Refining a small helical binder against the DUF4034 domain-containing protein from Burkholderiales

The surface covered here is a broad, mostly helical face of the target, broken by a few loops. Greasy and aromatic side chains are scattered across it, with acidic and basic residues between them, so a binder has to bury hydrophobic groups and also answer charges. The target is the DUF4034 domain-containing protein from Burkholderiales, and the binder is a 66-residue minibinder built from four helices. Every structure and every outcome below was computed by a prediction model, and none has been tested in the laboratory.

The target sequence is: MPDQVEAAFRYGDFVELERLYAIYGKPGERSPLTGNPRVEHFWMGIGKVSDSGLHVTEAYYAQMDALTRKWALDHPQSVLAQLLYVNSLSAHAWFHRGGGYANTVSPASWAEFGKYLGLALDHLRRNQELAAKDSSWNSLMLNVGRGLGWEIDRLMAVFEKGIAKNPDHDALYFLMEESLLPKWGGDLDLVERFITSVTKSTREKRGMEMYARLYAGLSYAETKQSLFSATHASWPKMKAGFEDRLSRYPHTDHRNMYAYFACMAKDKQALQEQLKLMGDGFDRIFWGDSPERSFEECKAMAQQL

The starting binder sequence is: MSALDEFFRIFRRYKRGKTDYDEMIDELRELFEESGSSTVRSIYRSFIFNLDLVSEFLDDDEDDDD

Co-folded model of the target and the binder:
């Protein structure tokens, strides 16, 4: 599906892009295998086109801006047309800024970065009412606001309105969690309060799923093996969250993640059960920075009763 | 080939055991610094926070680099 979106964009086929977005951008639409939101698959396909920065020039972004601007003008009532133009302007801004540290960015590059992000912000604001039911507006606004250096309170307000539009837009939760990390100007207490709030708001529909997923993200991104000693993460609550997700989506990826944290928590019974259900489905991406070693150590622990 | 395609190629090599974790991180850091791609920046963060989403985009395809 991301490949269909990419192809439609590269061929300039807005009608096909609208058709795909009407299907996959629908709130609550999830992969039946993994449970991941299909709207995230759509924007991944767009990103394959909009973020070609390795092998492209200013002319590429100028052309993409012109194409998406034409779609926005030709289709003034299409939310997608407006958001594709915003996405193009945002990608154009980052092309000028580059990926390096802020202190390596020239004054001229900062000026172009601010110019294109300002155009993106302006277009988002002009289309706020049109996009009143579309949480991808909020995702794009979060990214633009981060680039403009907005304070956490302002980003939180955008996030809260986005989740009110679509509580199943999982990427919003992870984008906001990232903004609260110490390395981005927040702290672990803010992250943990955020996780508590999200868990409460999603519990009726999703049980403890988001508790487990947001703490797992915090572990991979920040605390590594120290999750349970460095935070107030509750293994019983995380365990319930992994089980809630697996009850709907019994995917090997989710079992790998559950087993990894069960091992970290020294829950031999849960670890043993997930290893049995995984079979030979070990996937190193879920097992930290020494995955084969960690996996073998966890298998040995699970064999001790 | 987009910066995102390069990201997935680096990550697929890691998943398949062609590189170790530190090698993968170094390759991703270099890609990120050279490309300036906002999508690679966002996907790298999503890789860290939401590994199962990133894993879902790692289809077995015929462009397997050694």
């Amino acid at each position: 599906m991301p490949d269909q979106v990419e192809a439609a964009f590269r061929y300039g086929d807005f009608v096909e892009l609208e058709r795909l977005y009407a299907i996959y951008g629908k709130p609550g639409e999830r992969s039946p295998l993994t449970g991941n939101p299909r709207v995230e698959h759509f924007w991944m396909g767009i990103g394959k086109v909009s973020d070609s920065g390795l092998h492209v020039t200013e002319a590429y972004y100028a052309q993409m801006d012109a194409l998406t601007r034409k779609w926005a003008l030709d289709h003034p009532q299409s939310v997608l047309a407006q958001l594709l133009y915003v996405n193009s302007l945002s990608a154009h801004a980052w092309f000028h800024r580059g990926g390096g540290y802020a202190n390596t960015v020239s004054p001229a590059s900062w000026a172009e970065f601010g110019k294109y992000l300002g155009l993106a912000l302006d277009h988002l604001r002009r289309n706020q009412e049109l996009a009143a039911k579309d949480s991808s507006w909020n995702s794009l606004m979060l990214n633009v606001g981060r680039g403009l250096g907005w304070e956490i309170d302002r980003l939180m307000a955008v996030f809260e309105k986005g989740i009110a539009k679509n509580p199943d837009h999982d990427a919003l939760y992870f984008l906001m969690e990232e903004s609260l990390l110490p390395k981005w100007g927040g702290d672990l207490d803010l992250v943990e309060r955020f996780i508590t709030s999200v868990t409460k708001s999603t519990r009726e529909k999703r049980g403890m799923e988001m508790y487990a997923r947001l703490y797992a993200g915090l572990s991979y991104a920040e605390t590594k093996q120290s999750l349970f000693s460095a935070t107030h993460a509750s293994w019983p609550k995380m365990k319930a969250g992994f089980e809630d997700r697996l009850s709907r989506y019994p995917h090997t990826d989710h079992r790998n993640m559950y087993a990894y944290f069960a091992c970290m928590a020294k829950d031999k019974q849960a670890l043993q059960e997930q290893l049995k259900l995984m079979g030979d489905g070990f996937d190193r991406i879920f097992w930290g920075d020494s995955p084969e070693r960690s996996f073998e150590e966890c298998k040995a622990m699970a064999q001790q009763l | 080939m987009s910066a995102l395609d390069e990201f997935f190629r680096i990550f697929r090599r890691y998943k398949r055991g062609k590189t170790d974790y530190d090698e993968m991180i170094d390759e991703l850091r270099e890609l990120f610094e050279e490309s300036g791609s906002s999508t690679v920046r966002s996907i790298y963060r999503s890789f860290i926070f939401n590994l199962d989403l990133v894993s879902e985009f790692l289809d077995d395809d015929e462009d397997d680099d050694d």

In the starting model, binder helix 1 ran past target residues M44, K48 and I285. Helix 2 lay near L54 and D289, helix 3 crossed W94, E178 and A221, and helix 4 reached P2, E40, D253 and F286. Each variant below was built on the best design so far, called the reference, and replaced it only if it was predicted to bind better.

The first variant combined F11->H, E33->G and E56->V. F11, on helix 1, packed against target I285. E33, on helix 2, sat at the edge of the glycine loop at G99 and G100. E56, on helix 4, hydrogen-bonded to S31, T34, N36 and H41. According to the structural model, the three swaps together greatly decreased binding to the target, and the reference stayed. The binder no longer settled into a confident position. Valine cannot hydrogen-bond through its side chain, so losing E56 may have contributed, but the swaps were not separated.

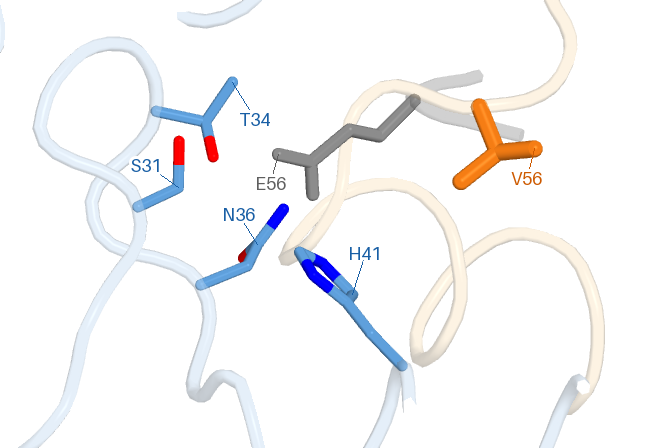
Binder E56->V, with the old side chain in gray, the new one in orange and target residues S31, T34, N36 and H41 in blue, laid onto the earlier design's pose. Throughout, dashed lines are the polar contacts of just the one model drawn; the discussion ignores those that don't recur across predictions.

Next came I48->L on helix 3, where the isoleucine packed against target Y220 and A221. When you put this leucine into the binder, predicted affinity for the target rises, and the variant became the new reference. L48 touched the same two residues, while binder D52 gained a salt bridge with R213. Leucine and isoleucine are equally greasy but differently shaped, so a better fit is possible, though the contacts do not prove it.

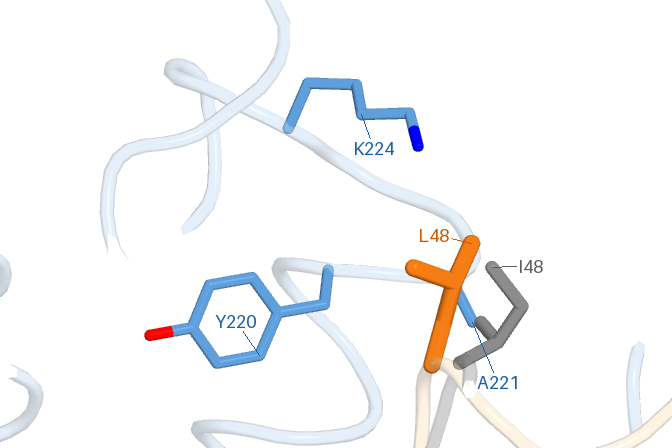
Binder I48->L beside target residues Y220, A221 and K224.

The following variant carried S2->I, S35->A and F57->Q. S2, near the start of the chain, touched K48; S35, at the end of helix 2, sat near G53 and L54; and F57, on helix 4, packed on P2, H41 and M44. Next to the reference, this variant was predicted to bind the target far worse, so it was dropped. No reliable placement emerged. Glutamine is polar and probably suits the greasy neighborhood of P2 and M44 poorly, but the other two swaps may share the blame.

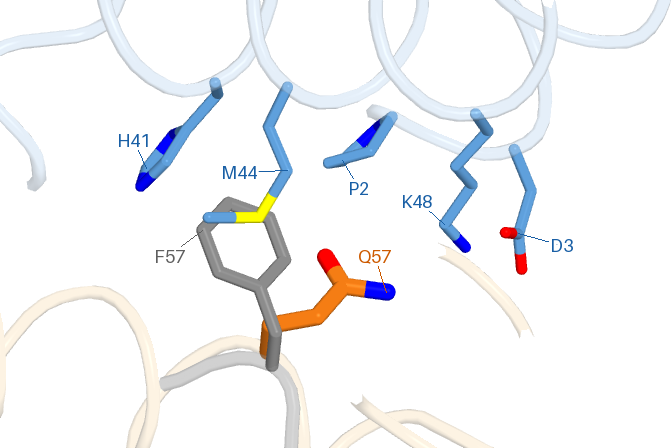
Binder F57->Q near target residues P2, D3, H41, M44 and K48.

F57->L then tested the same position alone, replacing the aromatic ring with a smaller greasy side chain. The predicted consequence was that binding worsened, and the reference stayed. L57 still packed on M44 but lost P2 and H41, and contacts elsewhere shifted too, including the loss of L48 against Y220. The smaller side chain probably covered less of the surface in this setting.

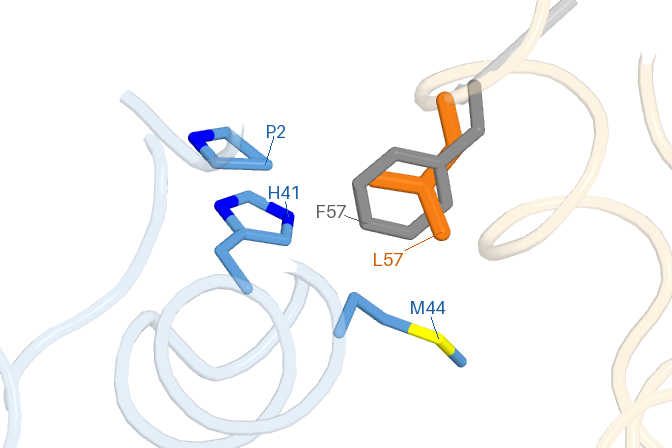
Binder F57->L near target residues P2, H41 and M44.

Y21->R changed the start of helix 2, where the tyrosine packed on target D289. What this swap did to predicted binding was weaken it severely, and it was not kept. The model found no dependable pose. An arginine might have been expected to pair with the acidic D289, so charge alone does not explain the result, and the contacts offer no clear reason.

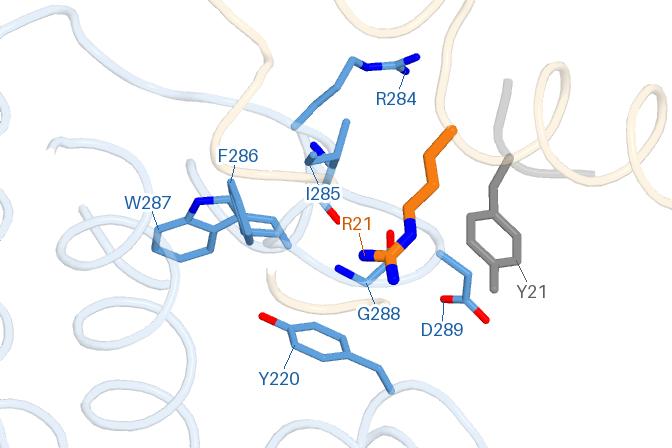
Binder Y21->R, laid onto the earlier design's pose, with target residues Y220, R284, I285, F286, W287, G288 and D289.

R41->K, on helix 3, kept the positive charge but changed the side chain. R41 had packed on target W94, close to the like-charged R97. With lysine introduced, the predicted affinity of the binder for the target fell, and the reference was unchanged. K41 lost W94 and only grazed G99. Since the charge was the same, the lost contact with the aromatic ring is the likelier reason.

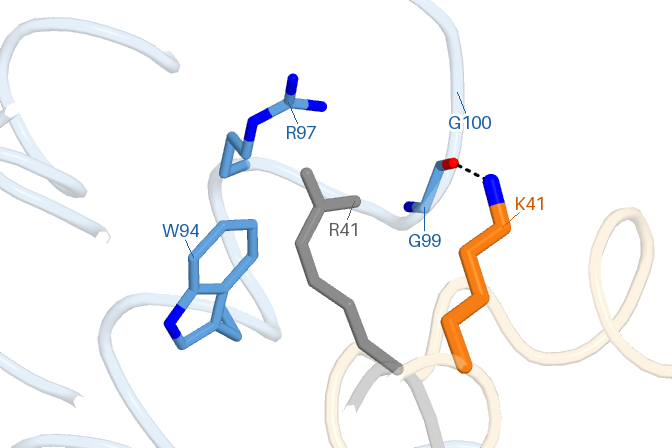
Binder R41->K near target residues W94, R97, G99 and G100.

Three swaps on helix 4 followed: L51->P, S55->R and D60->L. L51 packed on Y220 and F286, S55 hydrogen-bonded to D253 and touched F286, and D60 had no steady contact with the target. According to the structural model, this combination increased binding to the target, and it became the new reference. R55 formed a salt bridge with D253 and reached D283 and I285, L60 packed on P2 and H41, and P51 kept its old contacts while adding M257. A positive charge facing acidic residues is a plausible help, but the gain belongs to the trio.

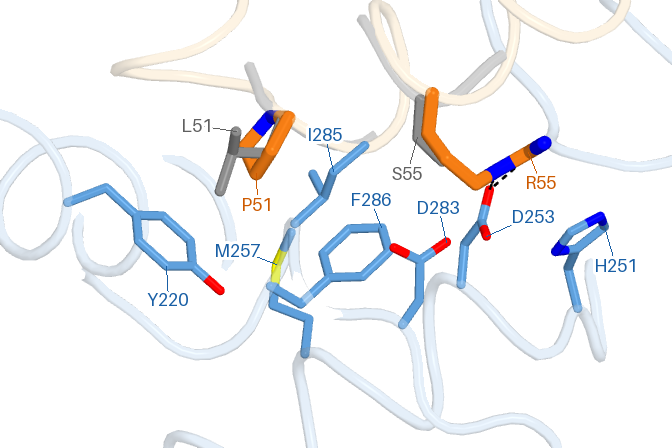
Binder S55->R and L51->P near target residues Y220, H251, D253, M257, D283, I285 and F286.

G36->H changed the loop between helices 2 and 3, where the glycine skimmed W94, F95, G98 and G99. When you put this histidine into the binder, predicted affinity for the target falls, so the reference stayed. H36 did gain packing on F95 and G98 and a hydrogen bond to the backbone of F95. Its bulk may have disturbed a tight spot, as R55 also lost its packing on D283.

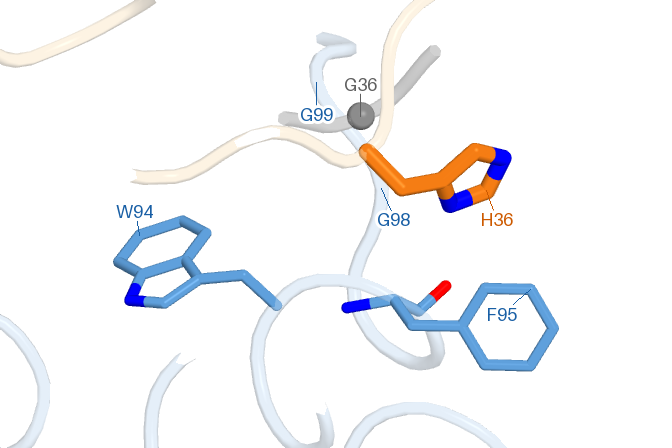
Binder G36->H near target residues W94, F95, G98 and G99.

F57->L returned, now on the newer reference and joined by D61->H. F57 packed on E40, H41 and M44, while D61, near the end of helix 4, paired with K48 but also sat close to the like-charged D3. Next to the reference, this variant was predicted to bind the target better, and it took over as the reference. L57 kept H41 and M44, and H61 only brushed K48. Removing an acid beside D3 may have eased repulsion. Whether L57 benefited from H61 or from the earlier helix 4 swaps cannot be told.

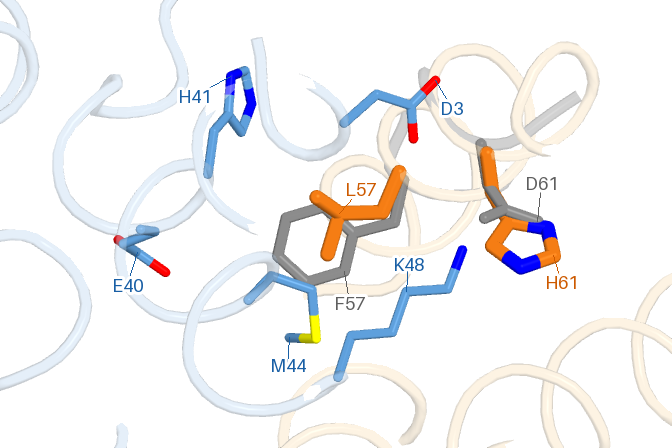
Binder F57->L and D61->H near target residues D3, E40, H41, M44 and K48.

E34->Q on helix 2 and D59->R on helix 4 were introduced together, at two positions without steady target contacts. The predicted consequence was weaker binding, and the reference stayed. Q34 still touched nothing steadily, whereas R59 formed a salt bridge with D253. R55 already served that acid, so the new pairing may have added little, while D52 lost its contacts with N36 and D253.

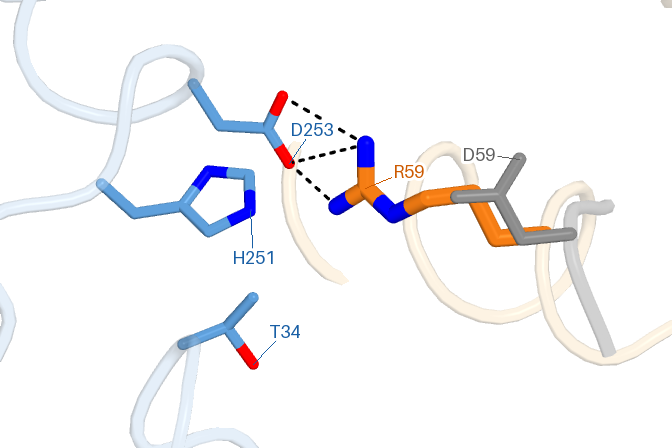
Binder D59->R near target residues T34, H251 and D253.

T39->S and N50->Q came next. T39, on helix 3, hydrogen-bonded to D51 and to the backbone of G47. N50, in the loop before helix 4, packed on F174 and hydrogen-bonded to R213. What the pair did to predicted binding was leave it about as it was, so the reference was retained. S39 kept its bonds to D51 but lost the one to G47, and Q50 kept only F174. Serine retains threonine's hydroxyl, which fits the small effect.

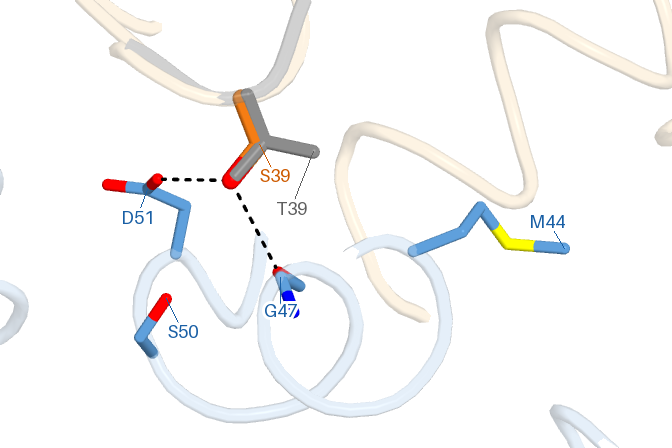
Binder T39->S near target residues M44, G47, S50 and D51.

N50->Q was then tried alone, from the same contacts with F174 and R213. With it introduced, the predicted affinity of the binder for the target held roughly steady, and the reference remained. Q50 again packed on F174 without bonding to R213, which suggests that this hydrogen bond contributes little.

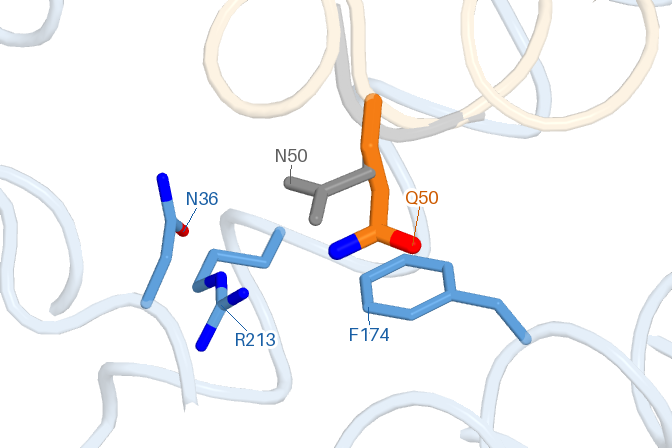
Binder N50->Q near target residues N36, F174 and R213.

Another variant joined E33->R, S38->P and T39->S. E33 packed on G99, S38 packed on W94 with a backbone hydrogen bond to D51, and T39 held D51 and G47. According to the structural model, these swaps left binding to the target nearly unaffected, and the reference stayed. R33 still packed on G99. P38 lost the backbone bond, as proline's nitrogen has no hydrogen to give, but packed on D51, A91 and W94, which may have compensated.

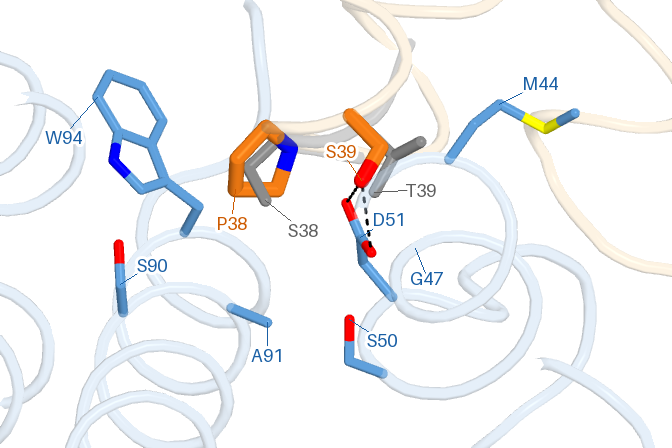
Binder S38->P and T39->S near target residues M44, G47, S50, D51, S90, A91 and W94.

N50->H was paired with D52->S. N50 had the contacts already described, while D52, on helix 4, formed a salt bridge with R245, hydrogen-bonded to N36 and packed on D253, H254 and F286. When you put both into the binder, predicted affinity for the target holds at about the same level, and the reference was kept. H50 still packed on F174. S52 lost R245 but hydrogen-bonded to N36 and D253, and a small polar group beside an acid may have offset the lost charge pairing.

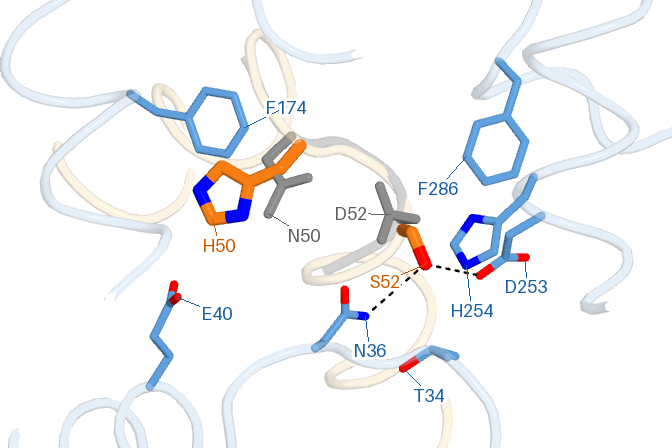
Binder D52->S and N50->H near target residues T34, N36, E40, F174, D253, H254 and F286.

The last variant held L53->I, E56->D and L60->K, all on helix 4. L53 packed on N36 and E40, E56 hydrogen-bonded to S31, T34, N36 and H41, and L60 packed on P2 and H41. Next to the reference, it was predicted to bind the target far worse, and it was set aside. I53 kept its contacts, D56 held only T34 and H41, and K60 barely met D3 and H41. The shorter acid and the loss of a greasy contact with P2 are both plausible causes, but they were not tested apart.

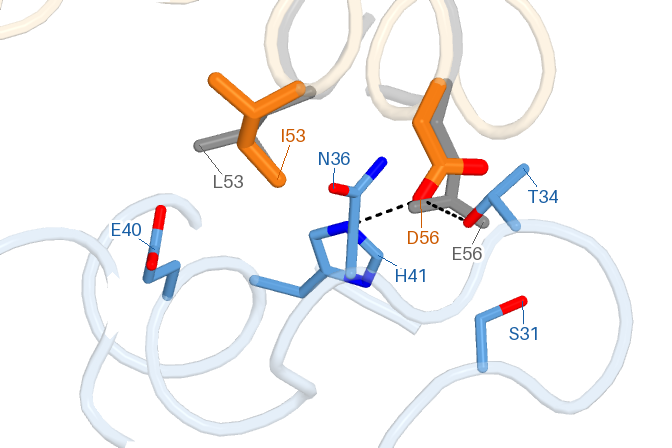
Binder E56->D and L53->I near target residues S31, T34, N36, E40 and H41.

The overall best design therefore carried I48->L, L51->P, S55->R, F57->L, D60->L and D61->H, and was predicted to bind far better than the starting binder.

The final binder sequence is: MSALDEFFRIFRRYKRGKTDYDEMIDELRELFEESGSSTVRSIYRSFLFNPDLVRELLDLHEDDDD

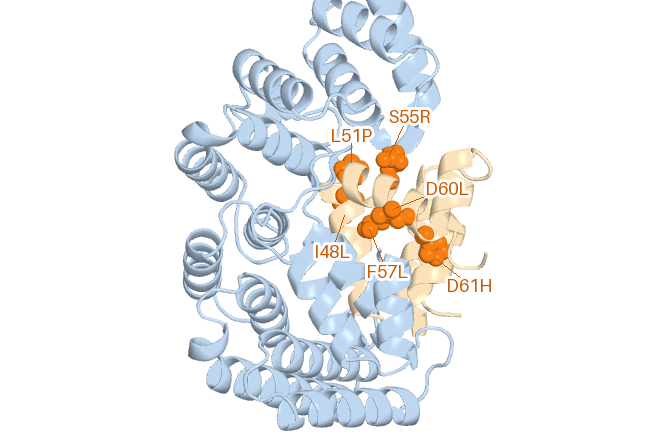
The whole final complex, with the target in pale blue, the binder in pale orange and the side chains that differ from the start as orange spheres.

For this target, the predictions favor a binder whose fourth helix does several jobs at once. Position 55 appears to suit a positive side chain facing D253, and position 60 a greasy one against P2 and H41, though both arrived alongside other swaps. Position 57 seems to want a greasy side chain near M44, with the choice between phenylalanine and leucine depending on its surroundings. Glutamate at position 56 looks worth keeping for its hydrogen bonds to S31, T34, N36 and H41, since both variants that replaced it fell sharply, although neither tested it alone.

On helix 3, the predictions favor leucine at 48 against A221 and arginine at 41 against W94. Tyrosine at 21 and glycine at 36 are also best left alone. Positions 39 and 50 look more forgiving: serine can stand in for threonine at 39, and glutamine for asparagine at 50. Serine at 52 and proline at 38 were tolerated too, though only in combinations. The things to avoid are bulk at position 36, trading R41 for lysine, and assuming that a new contact means better binding, since H36 and R59 both gained contacts in variants predicted to bind worse.